Designing an antibody Fv against a bacterial HicB-like antitoxin

The target is a bacterial protein containing a HicB-like antitoxin domain, of the kind found in toxin-antitoxin systems, and the sequence used here may be only one domain of it.

Target sequence: MKKLHFPIIVEIDEDGYYIVSCPVFSGCHSYGKTIEEALENIKEAIELCIEEEKTENVNKFVGFRELEIEVNA

Starting Fv: VH: QVQLVQSGAEVQKPGASVKVSCKASGYTRTVHQINWVRQATGQGLEWMGWMYFSVDLTGYAQKFQGRVTLTRNTSISTAYMELTSLRSEDTAVYYCATTDRDLKPVELALDYWGQGTLVTVSS VL: DIQLTQSPSSLSASVGDSVTITCRASQGIRKNLAWYQQRPGKVPEVLIYAANNLHSGVPSRFSGSGSGTDFTLTISSLQPEDVATYYCQKTLSSPYTFGQGTRLEIK

In silico complex, binder last:
Amino acid sequence: MKKLHFPIIVEIDEDGYYIVSCPVFSGCHSYGKTIEEALENIKEAIELCIEEEKTENVNKFVGFRELEIEVNA
Amino acid sequence: QVQLVQSGAEVQKPGASVKVSCKASGYTRTVHQINWVRQATGQGLEWMGWMYFSVDLTGYAQKFQGRVTLTRNTSISTAYMELTSLRSEDTAVYYCATTDRDLKPVELALDYWGQGTLVTVSS
Amino acid sequence: DIQLTQSPSSLSASVGDSVTITCRASQGIRKNLAWYQQRPGKVPEVLIYAANNLHSGVPSRFSGSGSGTDFTLTISSLQPEDVATYYCQKTLSSPYTFGQGTRLEIK
Repeated sequence: MKKLHFPIIVEIDEDGYYIVSCPVFSGCHSYGKTIEEALENIKEAIELCIEEEKTENVNKFVGFRELEIEVNA
Repeated sequence: QVQLVQSGAEVQKPGASVKVSCKASGYTRTVHQINWVRQATGQGLEWMGWMYFSVDLTGYAQKFQGRVTLTRNTSISTAYMELTSLRSEDTAVYYCATTDRDLKPVELALDYWGQGTLVTVSS
Repeated sequence: DIQLTQSPSSLSASVGDSVTITCRASQGIRKNLAWYQQRPGKVPEVLIYAANNLHSGVPSRFSGSGSGTDFTLTISSLQPEDVATYYCQKTLSSPYTFGQGTRLEIK
């Protein structure tokens, strides 16, 4: 068994639902009422994407960064 | 429950574009993803793409990538599908359909369908 | 993209018969498959989700089974109102491909 790490983008909508997506795969997303639920739910979508294909992604994921940008509003 | 009402039938020439609207009414809190599916006369269902209603996240069937654009205006509970570079084989009924936000992802199916919009492409 | 192939393309059966429609995916999709019924002149309606779970309000004579690549929809004790075209659909992850459909007629 080999453990793989996948990046997950987490958003929250105005009703408090967590929407999650995995940018490694086209069309890999899920949701939940809590972040823990959403993360658990996307595991199956990721597993399905792995089984349906592969991916040509040879780049190593090294993390996300947030940048603060001041804008005129 | 939620009802999806689509814009009326359209006739277009090859090379033109069409934009179909899909307005949700009733209990719109259950609207989660809007999917677009088309069906040519006497033919099967063909999935075109999906769009989350609450966040800016979309996906398209490979066949339509580059020709279809899905958008929404959440303030009026309306989704839009625009198909460009129309050809005669794009003549079909176009449906919007939504999934239920309260269901778990593994339970998802297209629970509510609009009435369909006939788009005819003729020279 | 994954393909879903239904068999047969059409069939004719008598009231009271048991009929089976199959759907084969070009690669494994676990149980992420839904079945829809489209009666003549109507919009599609969900019958089965997650391969074998009956959608709310659907008669118990409908059942689904399968996982991986091979799935079946069974209608036991066929009724006149079951005249329709039936579609399978891959769910959960994009693309949400439909099968080509199976038309059922009552003879």

The site spans a set of strands and an adjacent helix on the target. The strands present Ile19, His29 and the aromatic Tyr17 and Tyr31, beside an acidic stretch running from Glu11 to Asp15. The helix presents Ala45, Leu48 and Cys49 among Glu44, Glu47, Glu51 and Glu52. VH mostly faces the strands and VL the helix. Numbering is sequential along each chain and follows no antibody scheme.

All structures and binding effects here are model predictions, and experiments could show something different. Each round is built on and compared with the current lead, which at first is the starting Fv.

Round 1 changes VH arginine 101 to isoleucine, VL arginine 30 to serine and VL asparagine 32 to tyrosine, and the combination is predicted to weaken binding. The variant has no reliable docked position. In the current lead, VH Arg101 forms salt bridges with target Asp13 and Asp15, VL Arg30 does so with target Glu47 and Glu51, and VL Asn32 rests on target Leu48. Removing positive charge opposite such acidic patches is a plausible cause, although the edits cannot be separated.

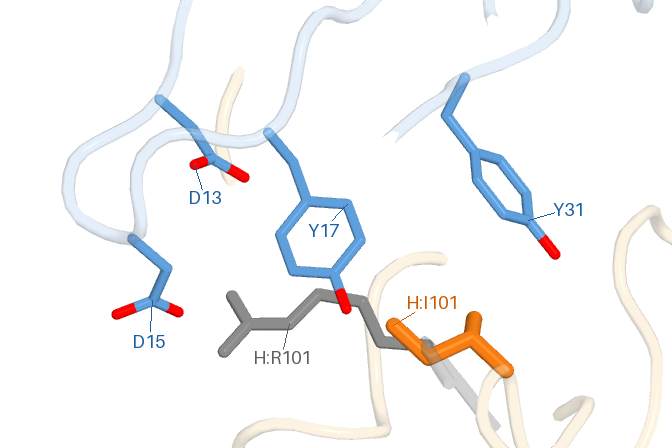
VH arginine 101 to isoleucine near target Asp13, Asp15, Tyr17 and Tyr31, with the old side chain gray, the new one orange and target residues blue. Throughout, dashed lines are the polar contacts of just the one model drawn; the text goes by what most predictions agree on, which may be fewer bonds.

Round 2 takes VH arginine 29 to tryptophan and VH valine 106 to isoleucine, which is predicted to be harmless but no help. Before and after, VH position 29 only grazes target Asp15 and VH position 106 only grazes target Glu44, so the added bulk seems to find little to grip. VL Ile29 picks up target Leu48, but the current lead stays.

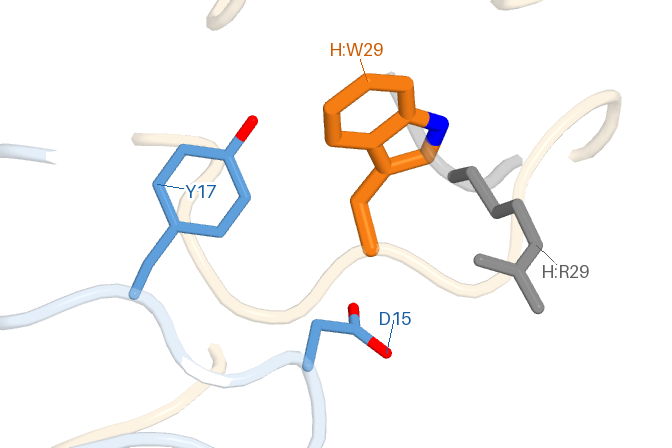
VH arginine 29 to tryptophan, with target Asp15 and Tyr17.

In round 3, VH arginine 29 to tryptophan comes with VH arginine 101 to lysine, and computed binding stays about level. VH Trp29 makes no lasting contact. VH Lys101 keeps the salt bridge to target Asp15 and the packing on Tyr17 but loses Asp13, while VH Thr30 gains a hydrogen bond to target Asp15. Lysine appears to cover much of arginine's role, and neither edit is kept.

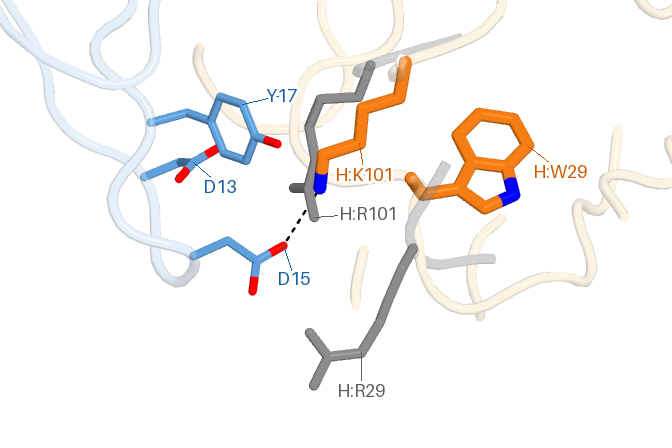
VH arginine 101 to lysine and arginine 29 to tryptophan, with target Asp13, Asp15 and Tyr17.

Round 4, VL leucine 92 to tryptophan, is expected to leave affinity much the same. The leucine lies against target Glu44, Ala45 and Leu48. The tryptophan trades Leu48 for target Asn41, hydrogen bonding to its backbone, while VL Ser94 loses its backbone bond to target Gly27. Gains and losses seem to cancel, and the leucine remains.

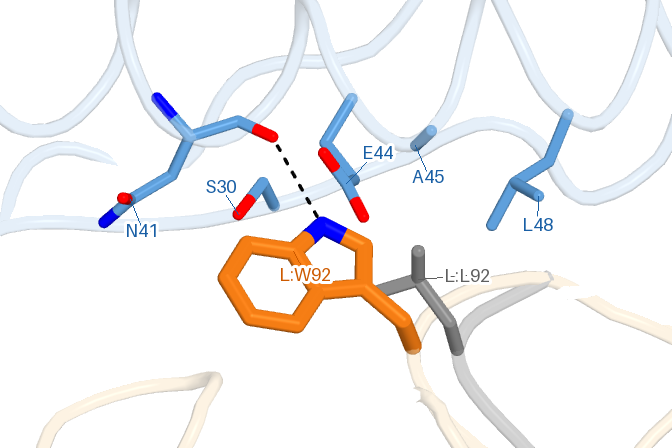
VL leucine 92 to tryptophan, with target Asn41, Glu44, Ala45 and Leu48.

Round 5, VL asparagine 32 to leucine, is predicted to destabilize the complex severely and is dropped. The asparagine packs on target Leu48, whereas the variant cannot be placed with confidence. Leucine against leucine looks reasonable, but a branched, nonpolar side chain may fit poorly so near target Glu44. The contacts alone do not explain so large a loss.

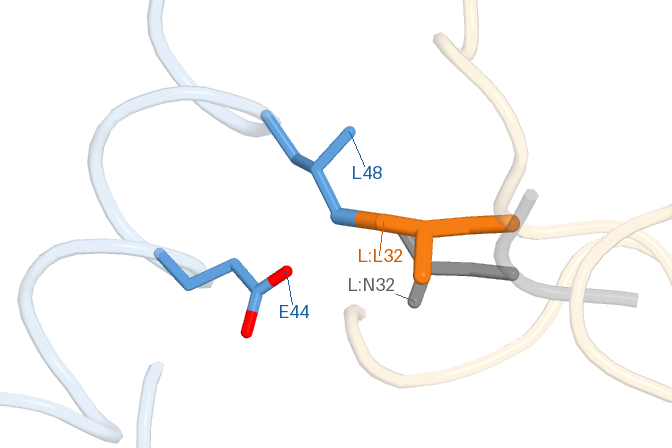
VL asparagine 32 to leucine, with target Glu44 and Leu48.

Round 6, VL asparagine 32 to tyrosine, is predicted to strengthen binding. The tyrosine keeps the contact with target Leu48 and also packs against and hydrogen bonds to target Glu44. A flat ring with a polar tip seems suited to this boundary between hydrophobic and acidic surface. The variant becomes the current lead, and its result points to the arginine edits as the likelier trouble in round 1.

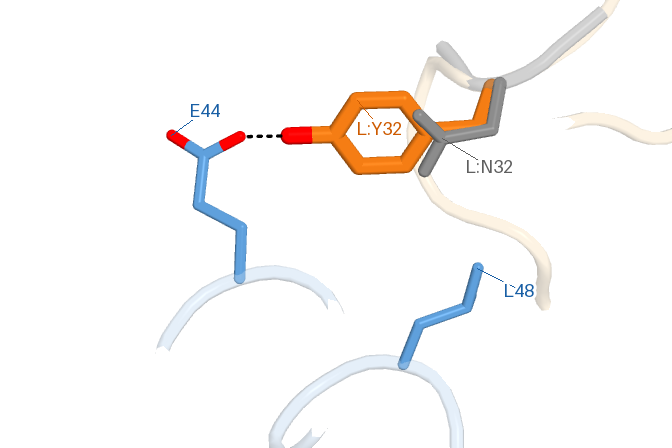
VL asparagine 32 to tyrosine, with target Glu44 and Leu48.

Round 7 combines VH histidine 32 to phenylalanine, VH tyrosine 52 to arginine and VL leucine 92 to methionine. Computed binding goes down, and no dependable pose emerges. The edits disturb VH His32 on target Tyr31, VL Leu92 on the helix, and VH Tyr52, which packs on target Ile19 and His29 and hydrogen bonds to the latter. Losing that tyrosine is a reasonable suspect, but it is not tested alone. The set is discarded.

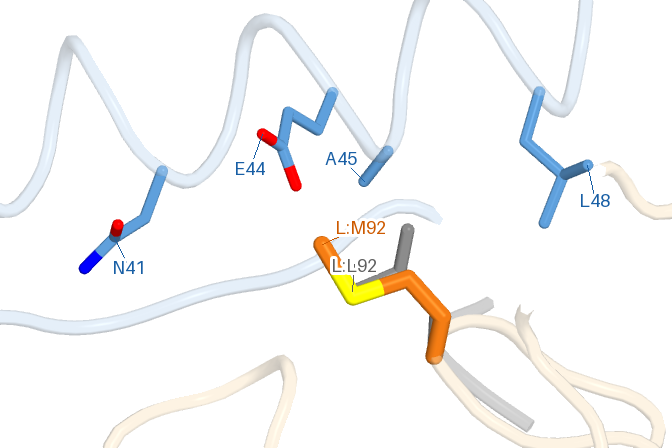
VL leucine 92 to methionine, with target Asn41, Glu44, Ala45 and Leu48.

Round 8 pairs VH leucine 108 to proline with VL arginine 30 to lysine and is expected to reduce affinity. VL Lys30 still forms salt bridges, now with target Glu44 and Glu47 instead of Glu47 and Glu51. VH Pro108 gives up the leucine's packing on target Tyr31, and VH Leu103 loses its backbone hydrogen bond to that residue. A looser hold on target Tyr31 may be the cost, though the lysine could contribute. The current lead stands.

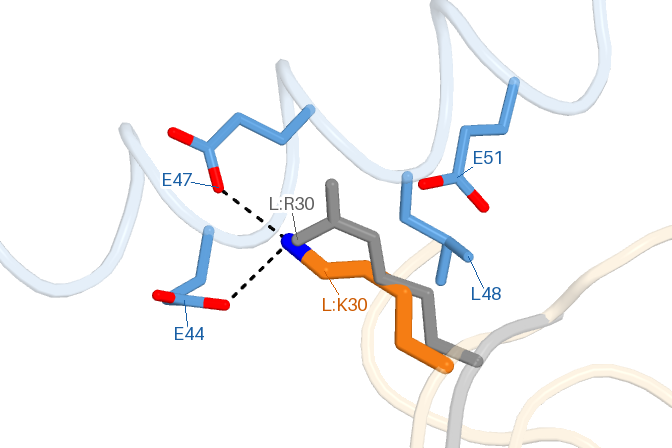
VL arginine 30 to lysine, with target Glu44, Glu47, Leu48 and Glu51.

Round 9 changes VH leucine 108 to isoleucine and VL arginine 30 to histidine, a pair predicted to be very harmful. The variant's placement is too uncertain to read contacts from. Histidine is shorter than arginine and mostly uncharged, so it probably cannot replace the salt bridges to target Glu47 and Glu51. Isoleucine might also sit differently on target Tyr31. Neither is kept.

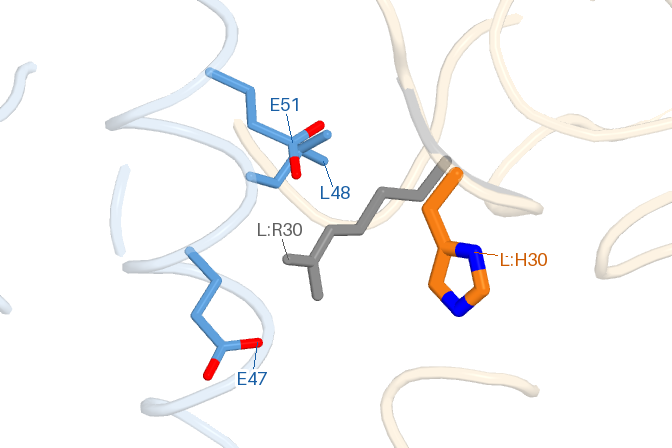
VL arginine 30 to histidine, with the variant laid onto the earlier design's pose beside target Glu47, Leu48 and Glu51.

With VH aspartate 100 to leucine and VH proline 105 to glycine in round 10, computed binding goes down sharply. In the current lead, VH Asp100 just brushes target Tyr31, and VH Pro105 packs on target Tyr31 and Asn41. The variant finds no convincing pose and is set aside. Glycine removes the proline's packing surface and rigidity, and either edit could reshape CDR-H3.

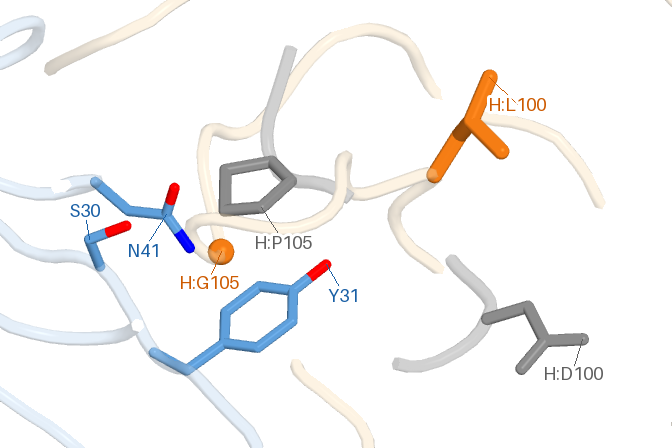
VH proline 105 to glycine and aspartate 100 to leucine, with the variant laid onto the earlier design's pose beside target Ser30, Tyr31 and Asn41.

Round 11 makes VH valine 106 to serine, VH leucine 110 to phenylalanine and VL tyrosine 32 to phenylalanine, and is predicted to be roughly neutral. VH Ser106 only skims target Glu44, and VH position 110 stays clear of the target. VL Phe32 still packs on target Glu44, without the hydrogen bond or the Leu48 contact. This suggests the ring matters more than its hydroxyl, though the other edits could mask a loss. The tyrosine stays.

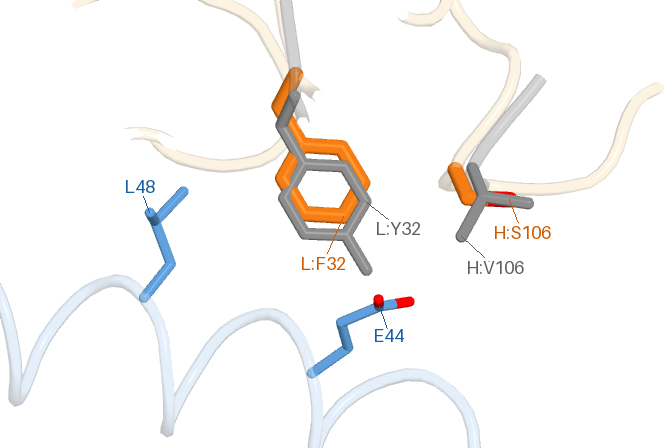
VL tyrosine 32 to phenylalanine and VH valine 106 to serine, with target Glu44 and Leu48.

Round 12, VH arginine 101 to tyrosine, is predicted to weaken binding and is not kept. The arginine's salt bridges with target Asp13 and Asp15 cannot be made by a neutral ring, and the variant docks without confidence. Together with the tolerated lysine and the isoleucine of round 1, this suggests that the position needs positive charge.

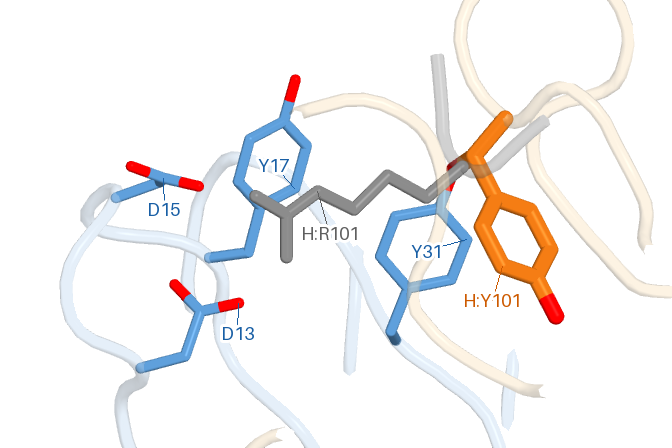
VH arginine 101 to tyrosine, with target Asp13, Asp15, Tyr17 and Tyr31.

Round 13 brings VH histidine 32 to tyrosine and VL serine 93 to valine, which together are expected to enhance affinity. VH Tyr32 packs on target Tyr31 as the histidine does. Where the serine is only in glancing contact, VL Val93 settles against target Ala45, Leu48 and Cys49, and VL Arg30 also gains target Leu48. Better filling of this hydrophobic patch is a likely explanation, but neither edit is isolated. Both enter the current lead.

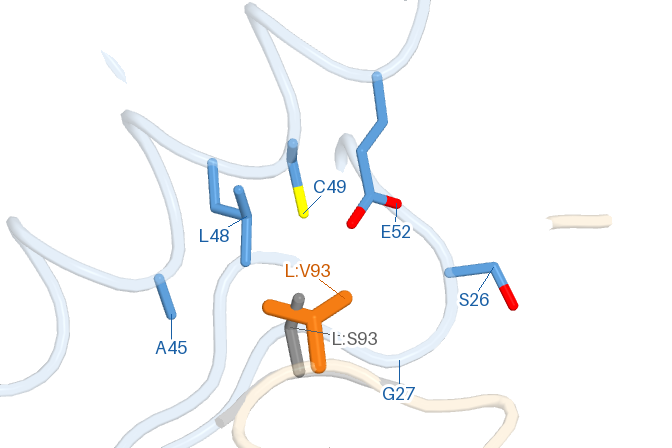
VL serine 93 to valine, with target Gly27, Ala45, Leu48, Cys49 and Glu52.

In round 14, VH valine 31 to phenylalanine and VH valine 106 to serine leave computed binding essentially unchanged. Neither position holds a lasting contact with the target before or after, which fits the flat result. The current lead is retained.

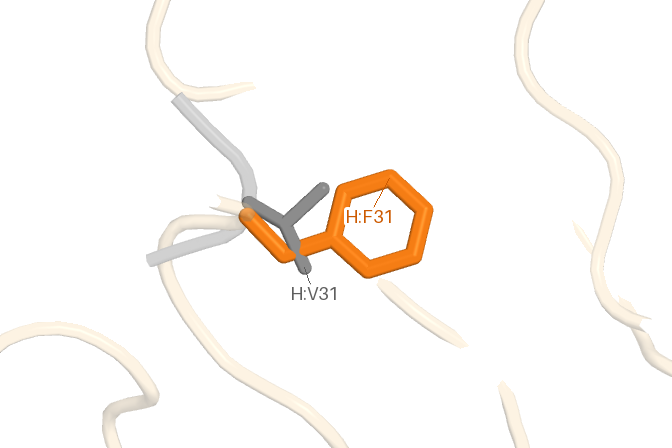
VH valine 31 to phenylalanine, with no target residue near enough to draw.

Round 15 changes VH tyrosine 52 to arginine, VL glutamine 27 to arginine and VL tyrosine 32 to aspartate, and is predicted to weaken binding greatly. No trustworthy pose results, and the set is dropped. VL Gln27 is only marginally in touch with target Glu52, but VH Tyr52 hydrogen bonds to target His29 and VL Tyr32 to target Glu44. Losing these rings and placing an aspartate opposite a glutamate could each contribute. Extra arginines evidently do not guarantee a gain on an acidic target.

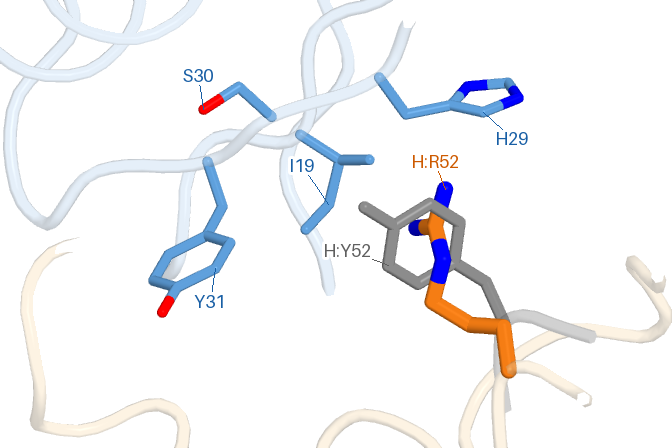
VH tyrosine 52 to arginine, with target Ile19, His29, Ser30 and Tyr31.

Round 16, VH arginine 29 to serine with VH valine 31 to phenylalanine, is predicted to be harmful. VH Arg29 packs on target Asp15 in the current lead, while the serine hardly reaches it and VH Phe31 remains unengaged. CDR-H3 contacts also shift, with VH Pro105 leaving target Tyr31 and Asn41. Since tryptophan is tolerated at VH position 29 in earlier rounds, lost bulk may matter more than lost charge. Neither edit is kept.

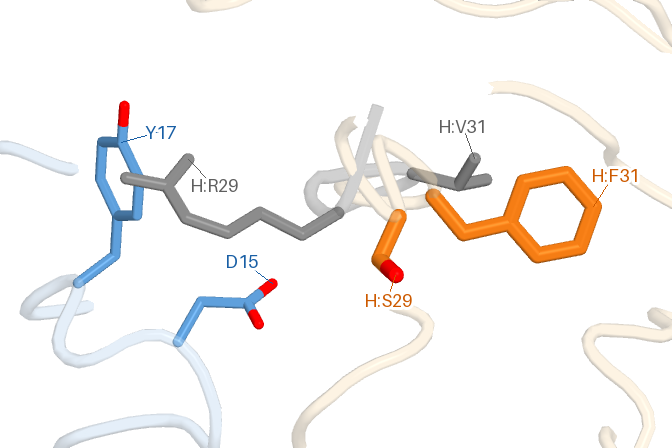
VH arginine 29 to serine and valine 31 to phenylalanine, with target Asp15 and Tyr17.

Round 17 takes VH valine 55 to tyrosine and VH leucine 103 to tyrosine, and is predicted to destabilize the complex. VH Tyr55 gains a hydrogen bond to target Glu11 but loses the valine's packing on target Ile19. VH position 103 loses its backbone bond to target Tyr31, and neither VH Tyr52 nor VL Tyr96 still hydrogen bonds to target His29. The larger side chains may unsettle the center of the interface, and the current lead holds.

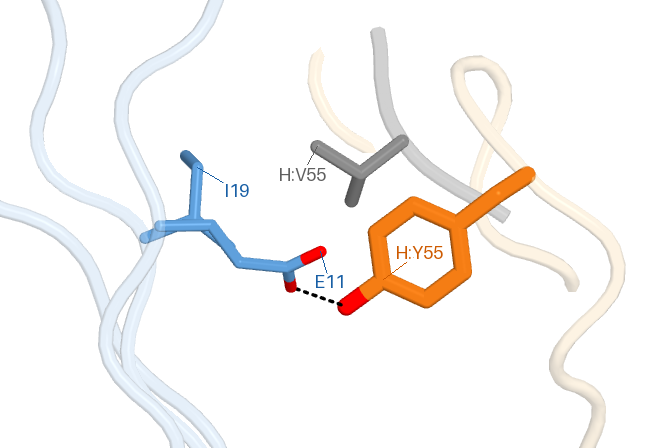
VH valine 55 to tyrosine, with target Glu11 and Ile19.

Round 18 combines VH valine 31 to phenylalanine, VH glutamine 33 to leucine and VH phenylalanine 53 to leucine, and computed binding goes up. Unlike the valine, VH Phe31 packs on target Asp15, Tyr17, Ile19 and Tyr31, and its backbone hydrogen bonds to Asp15. VH Leu33 packs on target His29, which the glutamine only skims, while VH position 53 stays out of contact. Target Tyr31 loses VH Tyr32, Leu103 and Leu108 but gains VH Tyr52. Because the phenylalanine is idle in rounds 14 and 16, the accompanying edits may help CDR-H1 bring it into place. All three are kept.

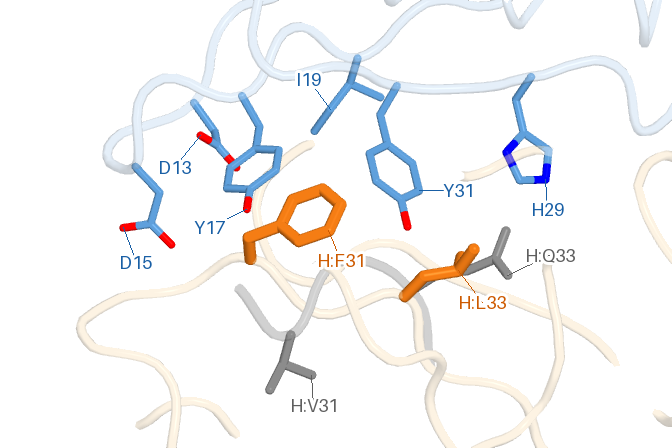
VH valine 31 to phenylalanine and glutamine 33 to leucine, with the old binder laid onto the new pose beside target Asp15, Tyr17, Ile19, His29 and Tyr31.

This design is the best overall, carrying VH Phe31, Tyr32, Leu33 and Leu53 with VL Tyr32 and Val93. It is predicted to bind far better than the starting Fv, although confidence in its modelled interface is only moderate.

Final Fv: VH: QVQLVQSGAEVQKPGASVKVSCKASGYTRTFYLINWVRQATGQGLEWMGWMYLSVDLTGYAQKFQGRVTLTRNTSISTAYMELTSLRSEDTAVYYCATTDRDLKPVELALDYWGQGTLVTVSS VL: DIQLTQSPSSLSASVGDSVTITCRASQGIRKYLAWYQQRPGKVPEVLIYAANNLHSGVPSRFSGSGSGTDFTLTISSLQPEDVATYYCQKTLVSPYTFGQGTRLEIK

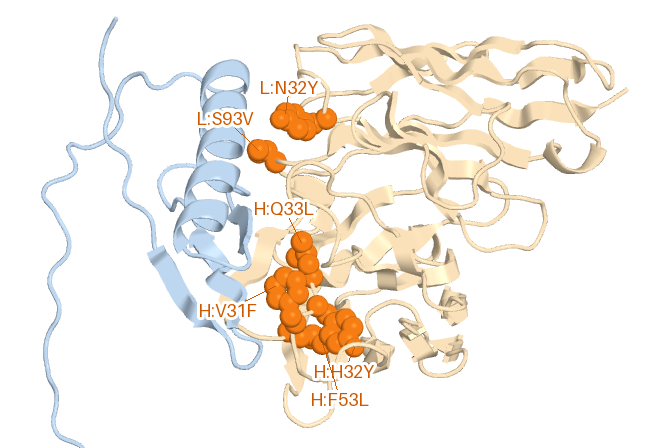
The final complex, with the target pale blue, the binder pale orange and the side chains that differ from the start as orange spheres.

The predictions favor a binder that covers this target's hydrophobic patches and meets their acidic edges with positive charge. On the strands, that means aromatic rings at VH 31 and 52 over target Tyr17, Ile19, His29 and Tyr31, with Phe31 engaging only alongside VH Leu33 and Leu53. VH Val55 and Pro105 add compact packing, and VH 101 needs arginine or lysine facing target Asp15. On the helix, the predictions favor an aromatic at VL 32 beside target Glu44, nonpolar side chains at VL 92 and 93 over target Ala45, Leu48 and Cys49, and VL Arg30 facing target Glu47 and Glu51.

They argue against neutral replacements at VH 101 and against leucine at VL 32. With less certainty, since these come in combinations, they also disfavor aspartate at VL 32, replacing VL Arg30, VH Tyr52 or VH Pro105, and edits that break the hydrogen bonds to target His29.